# Tuning an antibody against a bacterial carrier domain

The target, a bacterial carrier domain-containing protein: MSSTEDRIKKIIDDNLDVGREPNFDAKLVDSGVSSVDCVSFFKLVNEEFSLGLAAEECRQFETLRDLVNFIDARG

The starting antibody Fv: VH: QVQLQQSGGGSVKPGGSLKLSCSASGFSFDRALVSWVRQTPEKRLEWVASMLSETGLFYPDTVKGRFTISRDTVKNIVYLQMSSLRSEDTAMYYCVRYDKDSSYWGQGTTVTVSS VL: DVLLTQTPLSLPVSLGEQASISCRSSQSLDSEYGPAMLEWYLQKPGQSPKLLIYKVSNRASGVPDRFSGSGSGTDFTLKISRVEAEDLGIYYCFQLSLGSSTFGGGTKLEIK

Antibody residues are marked VH or VL and numbered sequentially along each chain; unmarked residues belong to the target. Nothing here is measured: all structures and binding effects are computed.

The site centres on the target's last helix, R65 to R74. The heavy chain lies against D66, N69, F70 and A73, while R74 forms a salt bridge with VL E39. The light chain also covers F61, the loop from S50 to L53 and the helical residues K43, N46 and E47. Each mutant is compared with its parent, the best design so far.

## The target's C-terminus and the L51 loop

The first mutant combines VH D99G with VL M37Q, and it is predicted to bind more tightly than the parent. VL M37 rested against L51, F70 and R74. Glutamine keeps the F70 contact and hydrogen-bonds to the backbones of L51 and R74, which methionine's side chain cannot readily do. VH D99 only grazed the target, whereas glycine bonds to R74 through its backbone. Neighbouring bonds rearrange, with VH K100 now reaching G75 and VH D101 reaching A73. Either replacement could be responsible, and both are carried into the new parent.

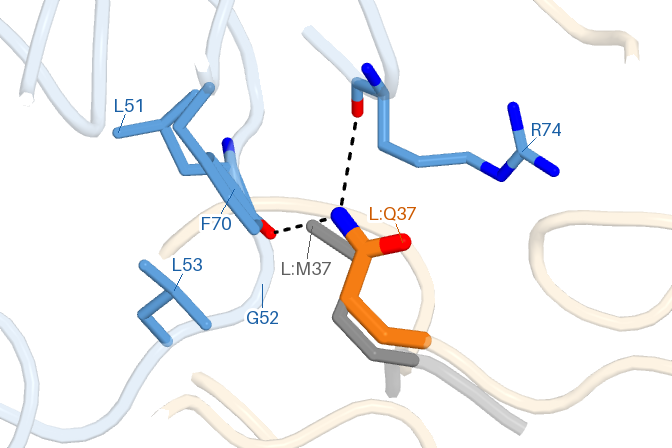
VL M37Q near L51, F70 and R74, with the old side chain gray, the new one orange and target residues blue. In every panel, a dashed line is a polar contact in that particular model; the text goes by what most predictions agree on, which may be fewer bonds.

In the VH L52I and VL Y33W mutant, predicted recognition of the target is poorer than in the parent. Isoleucine retains leucine's contacts with D66, N69 and F70 but misses F61. Tryptophan still covers K43, N46 and E47, yet loses the tyrosine's backbone bonds to L51 and G52. Shape may matter at either position, even between chemically similar residues.

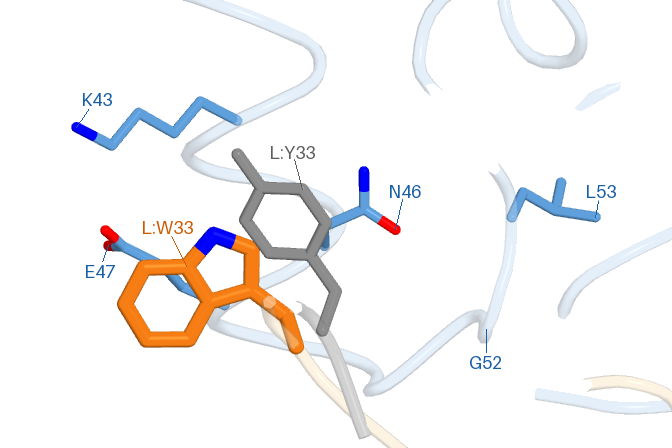
VL Y33W beside K43, N46 and E47.

Once VL Y33F and VL Y54P are made, the antibody is expected to grip more loosely than the parent. Phenylalanine preserves the ring contacts and the bond to G52, but not the bond to L51. Framework position VL 54 hardly meets R74 before or after, although proline could distort the backbone beside CDR-L2.

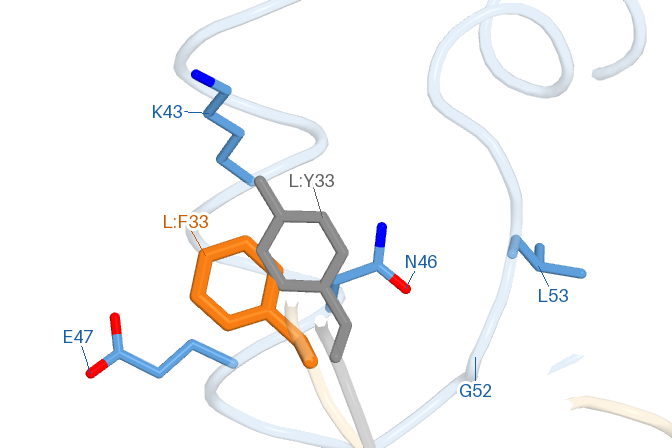
VL Y33F beside K43, N46 and E47.

## Along the last helix

With VH L52R and VH S102E, modelled binding drops sharply, and no reliable pose emerges. VH L52 sat against F61 and F70, a greasy patch that probably suits a long, charged side chain badly. VH S102 bonded to R74 through its backbone. Without a pose, the harm cannot be traced to either replacement.

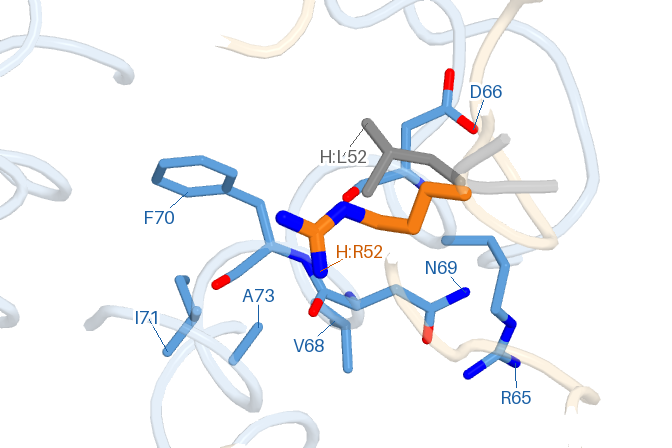
VH L52R, laid onto the parent's pose, near D66, N69 and F70.

Judged against the parent, VH Y98S confers greatly diminished binding in the model. The tyrosine lay against R74. Serine hydrogen-bonds to that arginine instead, but nearby CDR-H3 bonds to A73, R74 and G75 disappear. Tyrosine may help hold this loop in position.

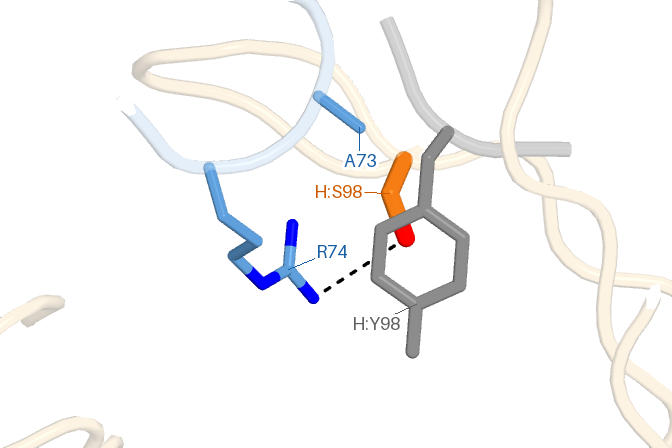
VH Y98S near A73 and R74.

## The stretch from E57 to F61

VL S97K produces predicted binding about equivalent to the parent's. A hydrogen bond to E57 becomes a salt bridge, while VL L98 loses its backbone bond to the same glutamate. The trade appears even, so the parent keeps its serine.

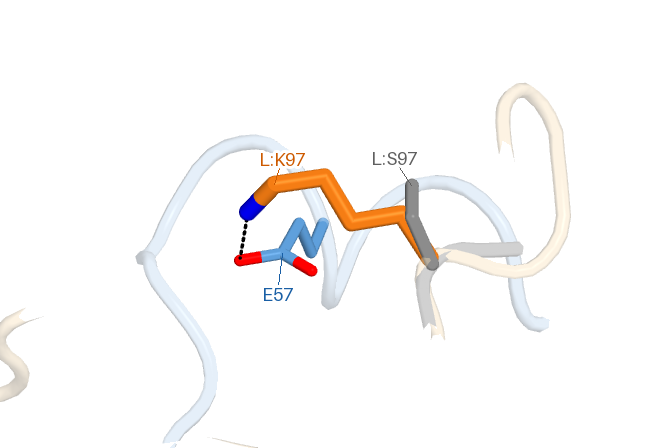
VL S97K beside E57.

Next comes VL L98R, which is computed to be a looser binder than the parent. Leucine lay against Q60, F61 and F70. Arginine adds a hydrogen bond to the Q60 backbone but gives up F70 and the backbone bond to E57. A compact hydrophobic side chain seems to suit these phenylalanines better.

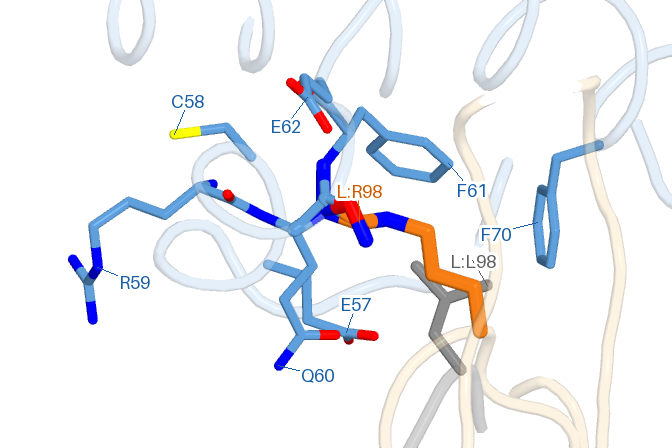
VL L98R near E57, Q60, F61 and F70.

## CDR-L1 and the heavy-chain loops

In the VL S31D and VL Q37A mutant, predicted recognition is far poorer, and the complex cannot be placed with confidence. Aspartate puts a charge where serine touched G52, and alanine removes the amide that bridged the L51 and R74 backbones. Either could be costly.

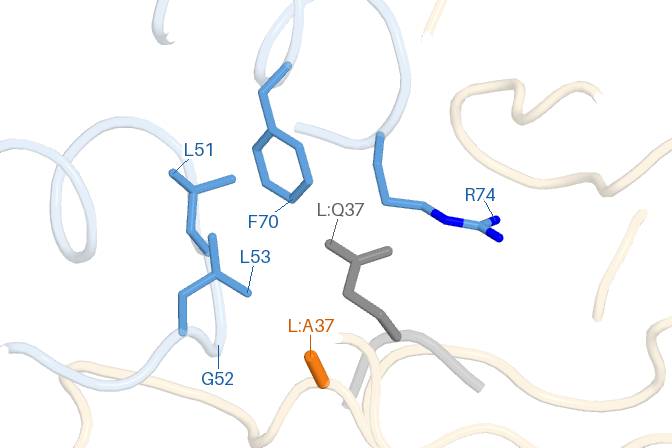
VL Q37A near L51, F70 and R74.

Once VH S53G and VL Y33K are made, the modelled grip is looser than the parent's. Glycine drops the serine's hydrogen bond to D66. Lysine touches N46 and S50, but loses the tyrosine's contacts with K43 and E47 and its backbone bonds to L51 and G52. It forms no salt bridge with E47, a reminder that opposite charges need the right geometry to pair.

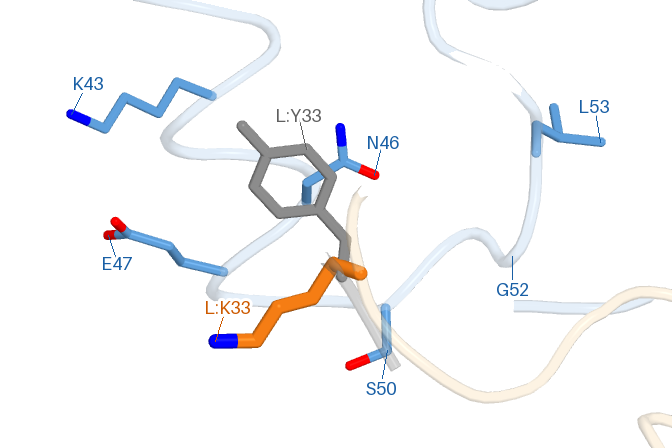
VL Y33K near K43, N46, E47 and S50.

With VH Y98F, binding falls steeply in the model. Only a hydroxyl is removed, yet the ring now scarcely touches R74, and VH R31 loses its contacts with E5 and R65. Since serine also fares badly, the position seems to need ring and hydroxyl together. The contacts do not reveal the hydroxyl's role.

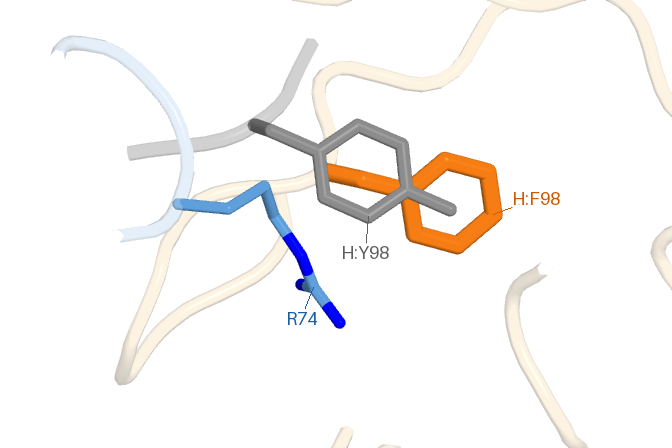
VH Y98F beside R74, with the parent laid onto the mutant's pose.

Judged against the parent, VH L33I with VH D101G confers diminished predicted binding. Isoleucine extends leucine's contact with A73 to N69 and F70, but VH L52 stops packing against those two residues. Glycine loses the aspartate's backbone bond to A73, perhaps because the loop becomes more flexible. The two effects cannot be separated.

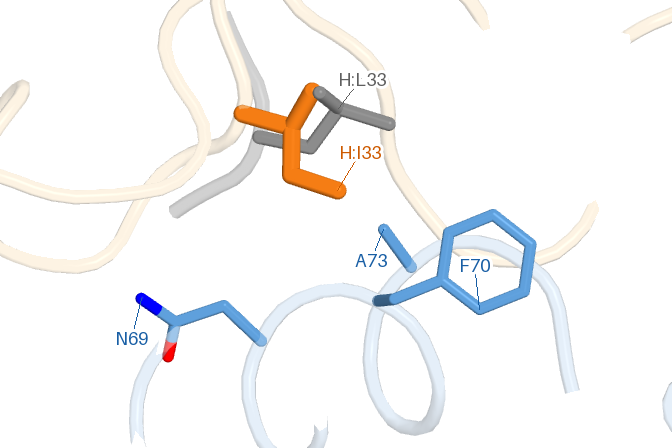
VH L33I near N69, F70 and A73.

VL P35L produces computed binding much like the parent's. Proline and leucine both merely brush G52, so the larger side chain apparently finds nothing to hold. The proline stays.

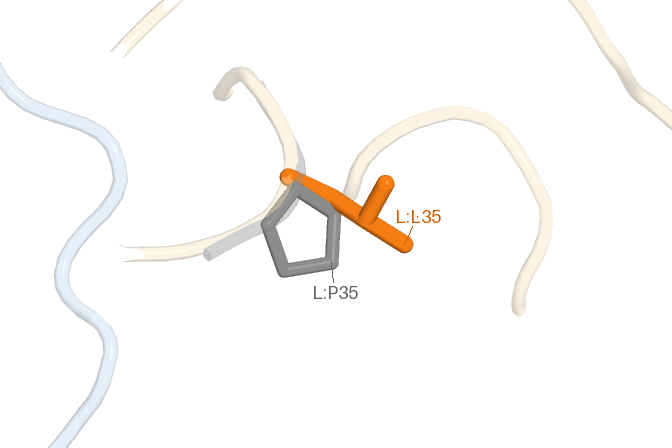
VL P35L, with no target residue close enough to be drawn.

## CDR-H2 and the surroundings of D66

Evaluating VH G56S gives a mutant predicted to bind about as tightly as the parent. Glycine hardly reached D66, and serine hydrogen-bonds to it. The bond may do little more than replace one to water, and the parent is unchanged.

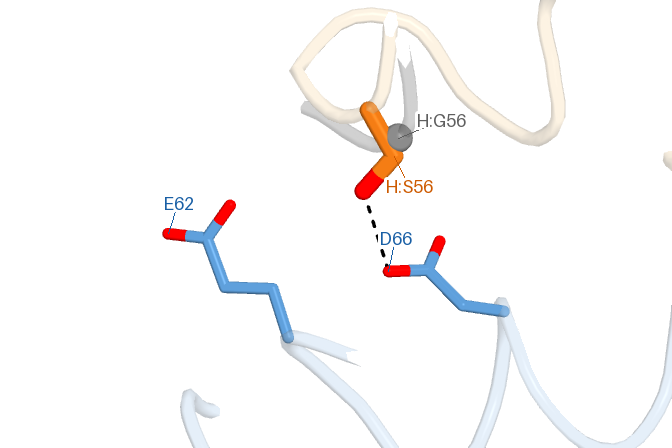
VH G56S near E62 and D66.

In the VH G56A and VL K55G mutant, modelled recognition is much poorer than in the parent. Alanine gains contact with D66, while glycine loses the lysine's hydrogen bond to the S50 backbone. Bonds to E5, A73 and L51 also vanish elsewhere. Because VH 56 tolerates serine, the missing lysine is the likelier cause, though it is not tested alone.

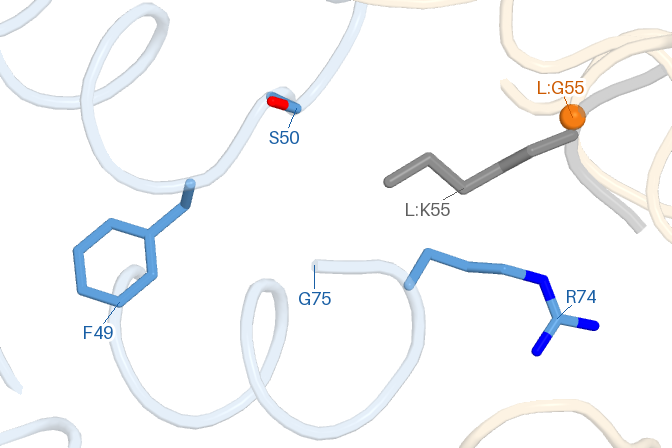
VL K55G near S50, R74 and G75.

Once VH G56R is made, the antibody is predicted to grip more tightly than the parent. Where glycine offered almost nothing, arginine forms a salt bridge with E62, hydrogen-bonds to the side chain and backbone of Q60, and lies against D66. Its length and positive charge probably let it use an acidic patch that serine only reaches the edge of. Although the salt bridge from VH R31 to E5 is lost, this mutant becomes the parent.

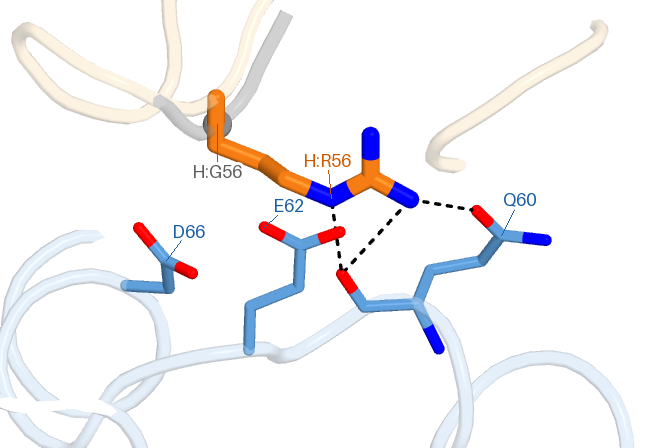
VH G56R near Q60, E62 and D66.

With VH S53H and VL P35D, computed binding drops below the new parent's. Histidine leans on R65 and forfeits the serine's bond to D66. Aspartate, like the proline it replaces, makes little contact. The lost bond is a plausible cause, but the added charge could also contribute.

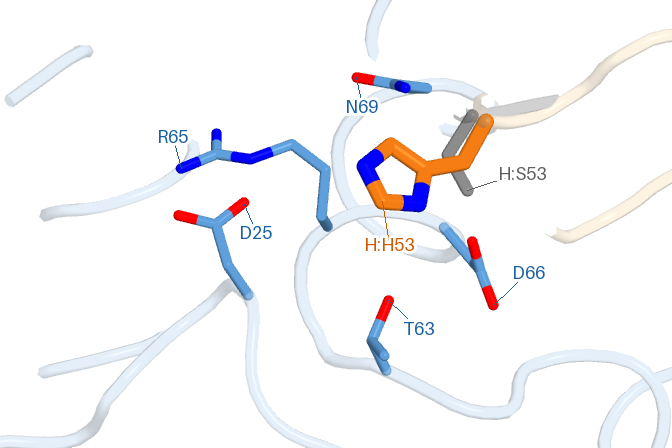
VH S53H near R65, D66 and N69.

## What the target wants

The best design carries VH G56R, VH D99G and VL M37Q: VH: QVQLQQSGGGSVKPGGSLKLSCSASGFSFDRALVSWVRQTPEKRLEWVASMLSETRLFYPDTVKGRFTISRDTVKNIVYLQMSSLRSEDTAMYYCVRYGKDSSYWGQGTTVTVSS VL: DVLLTQTPLSLPVSLGEQASISCRSSQSLDSEYGPAQLEWYLQKPGQSPKLLIYKVSNRASGVPDRFSGSGSGTDFTLKISRVEAEDLGIYYCFQLSLGSSTFGGGTKLEIK

It is predicted to bind far better than the starting antibody, with moderate confidence in the modelled interface.

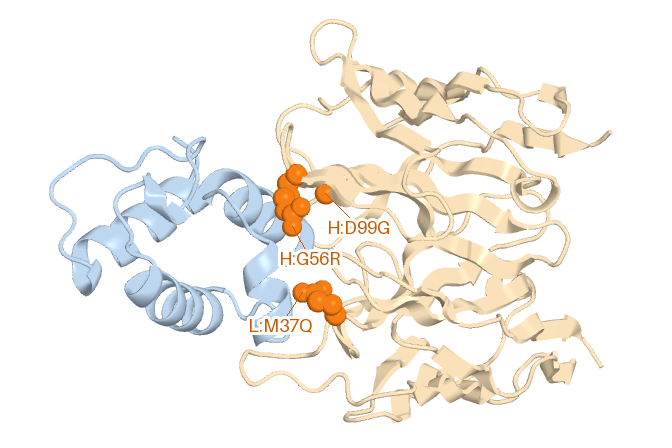
The final complex, with the target pale blue, the antibody pale orange and side chains that differ from the start as orange spheres.

The predictions favor a hydrophobic centre with well-placed polar contacts around it. Leucines at VH 52 and VL 98 cover F61 and F70, tyrosine at VH 98 lies against R74, and arginine at VH 56 engages Q60 and E62. Evidence from paired replacements is less direct, but it supports glutamine at VL 37 and lysine at VL 55 for bonding to the target's backbone, glycine at VH 99 beside R74, serine at VH 53 for D66, and tyrosine at VL 33 against K43, N46 and E47.

The models argue against putting charge on the phenylalanine patch, exchanging VH Y98 for even a close relative, or disturbing the CDR-H3 backbone bonds to the target's C-terminus. VL 35 and VL 97 tolerate the single replacements tried, but offer no predicted gain.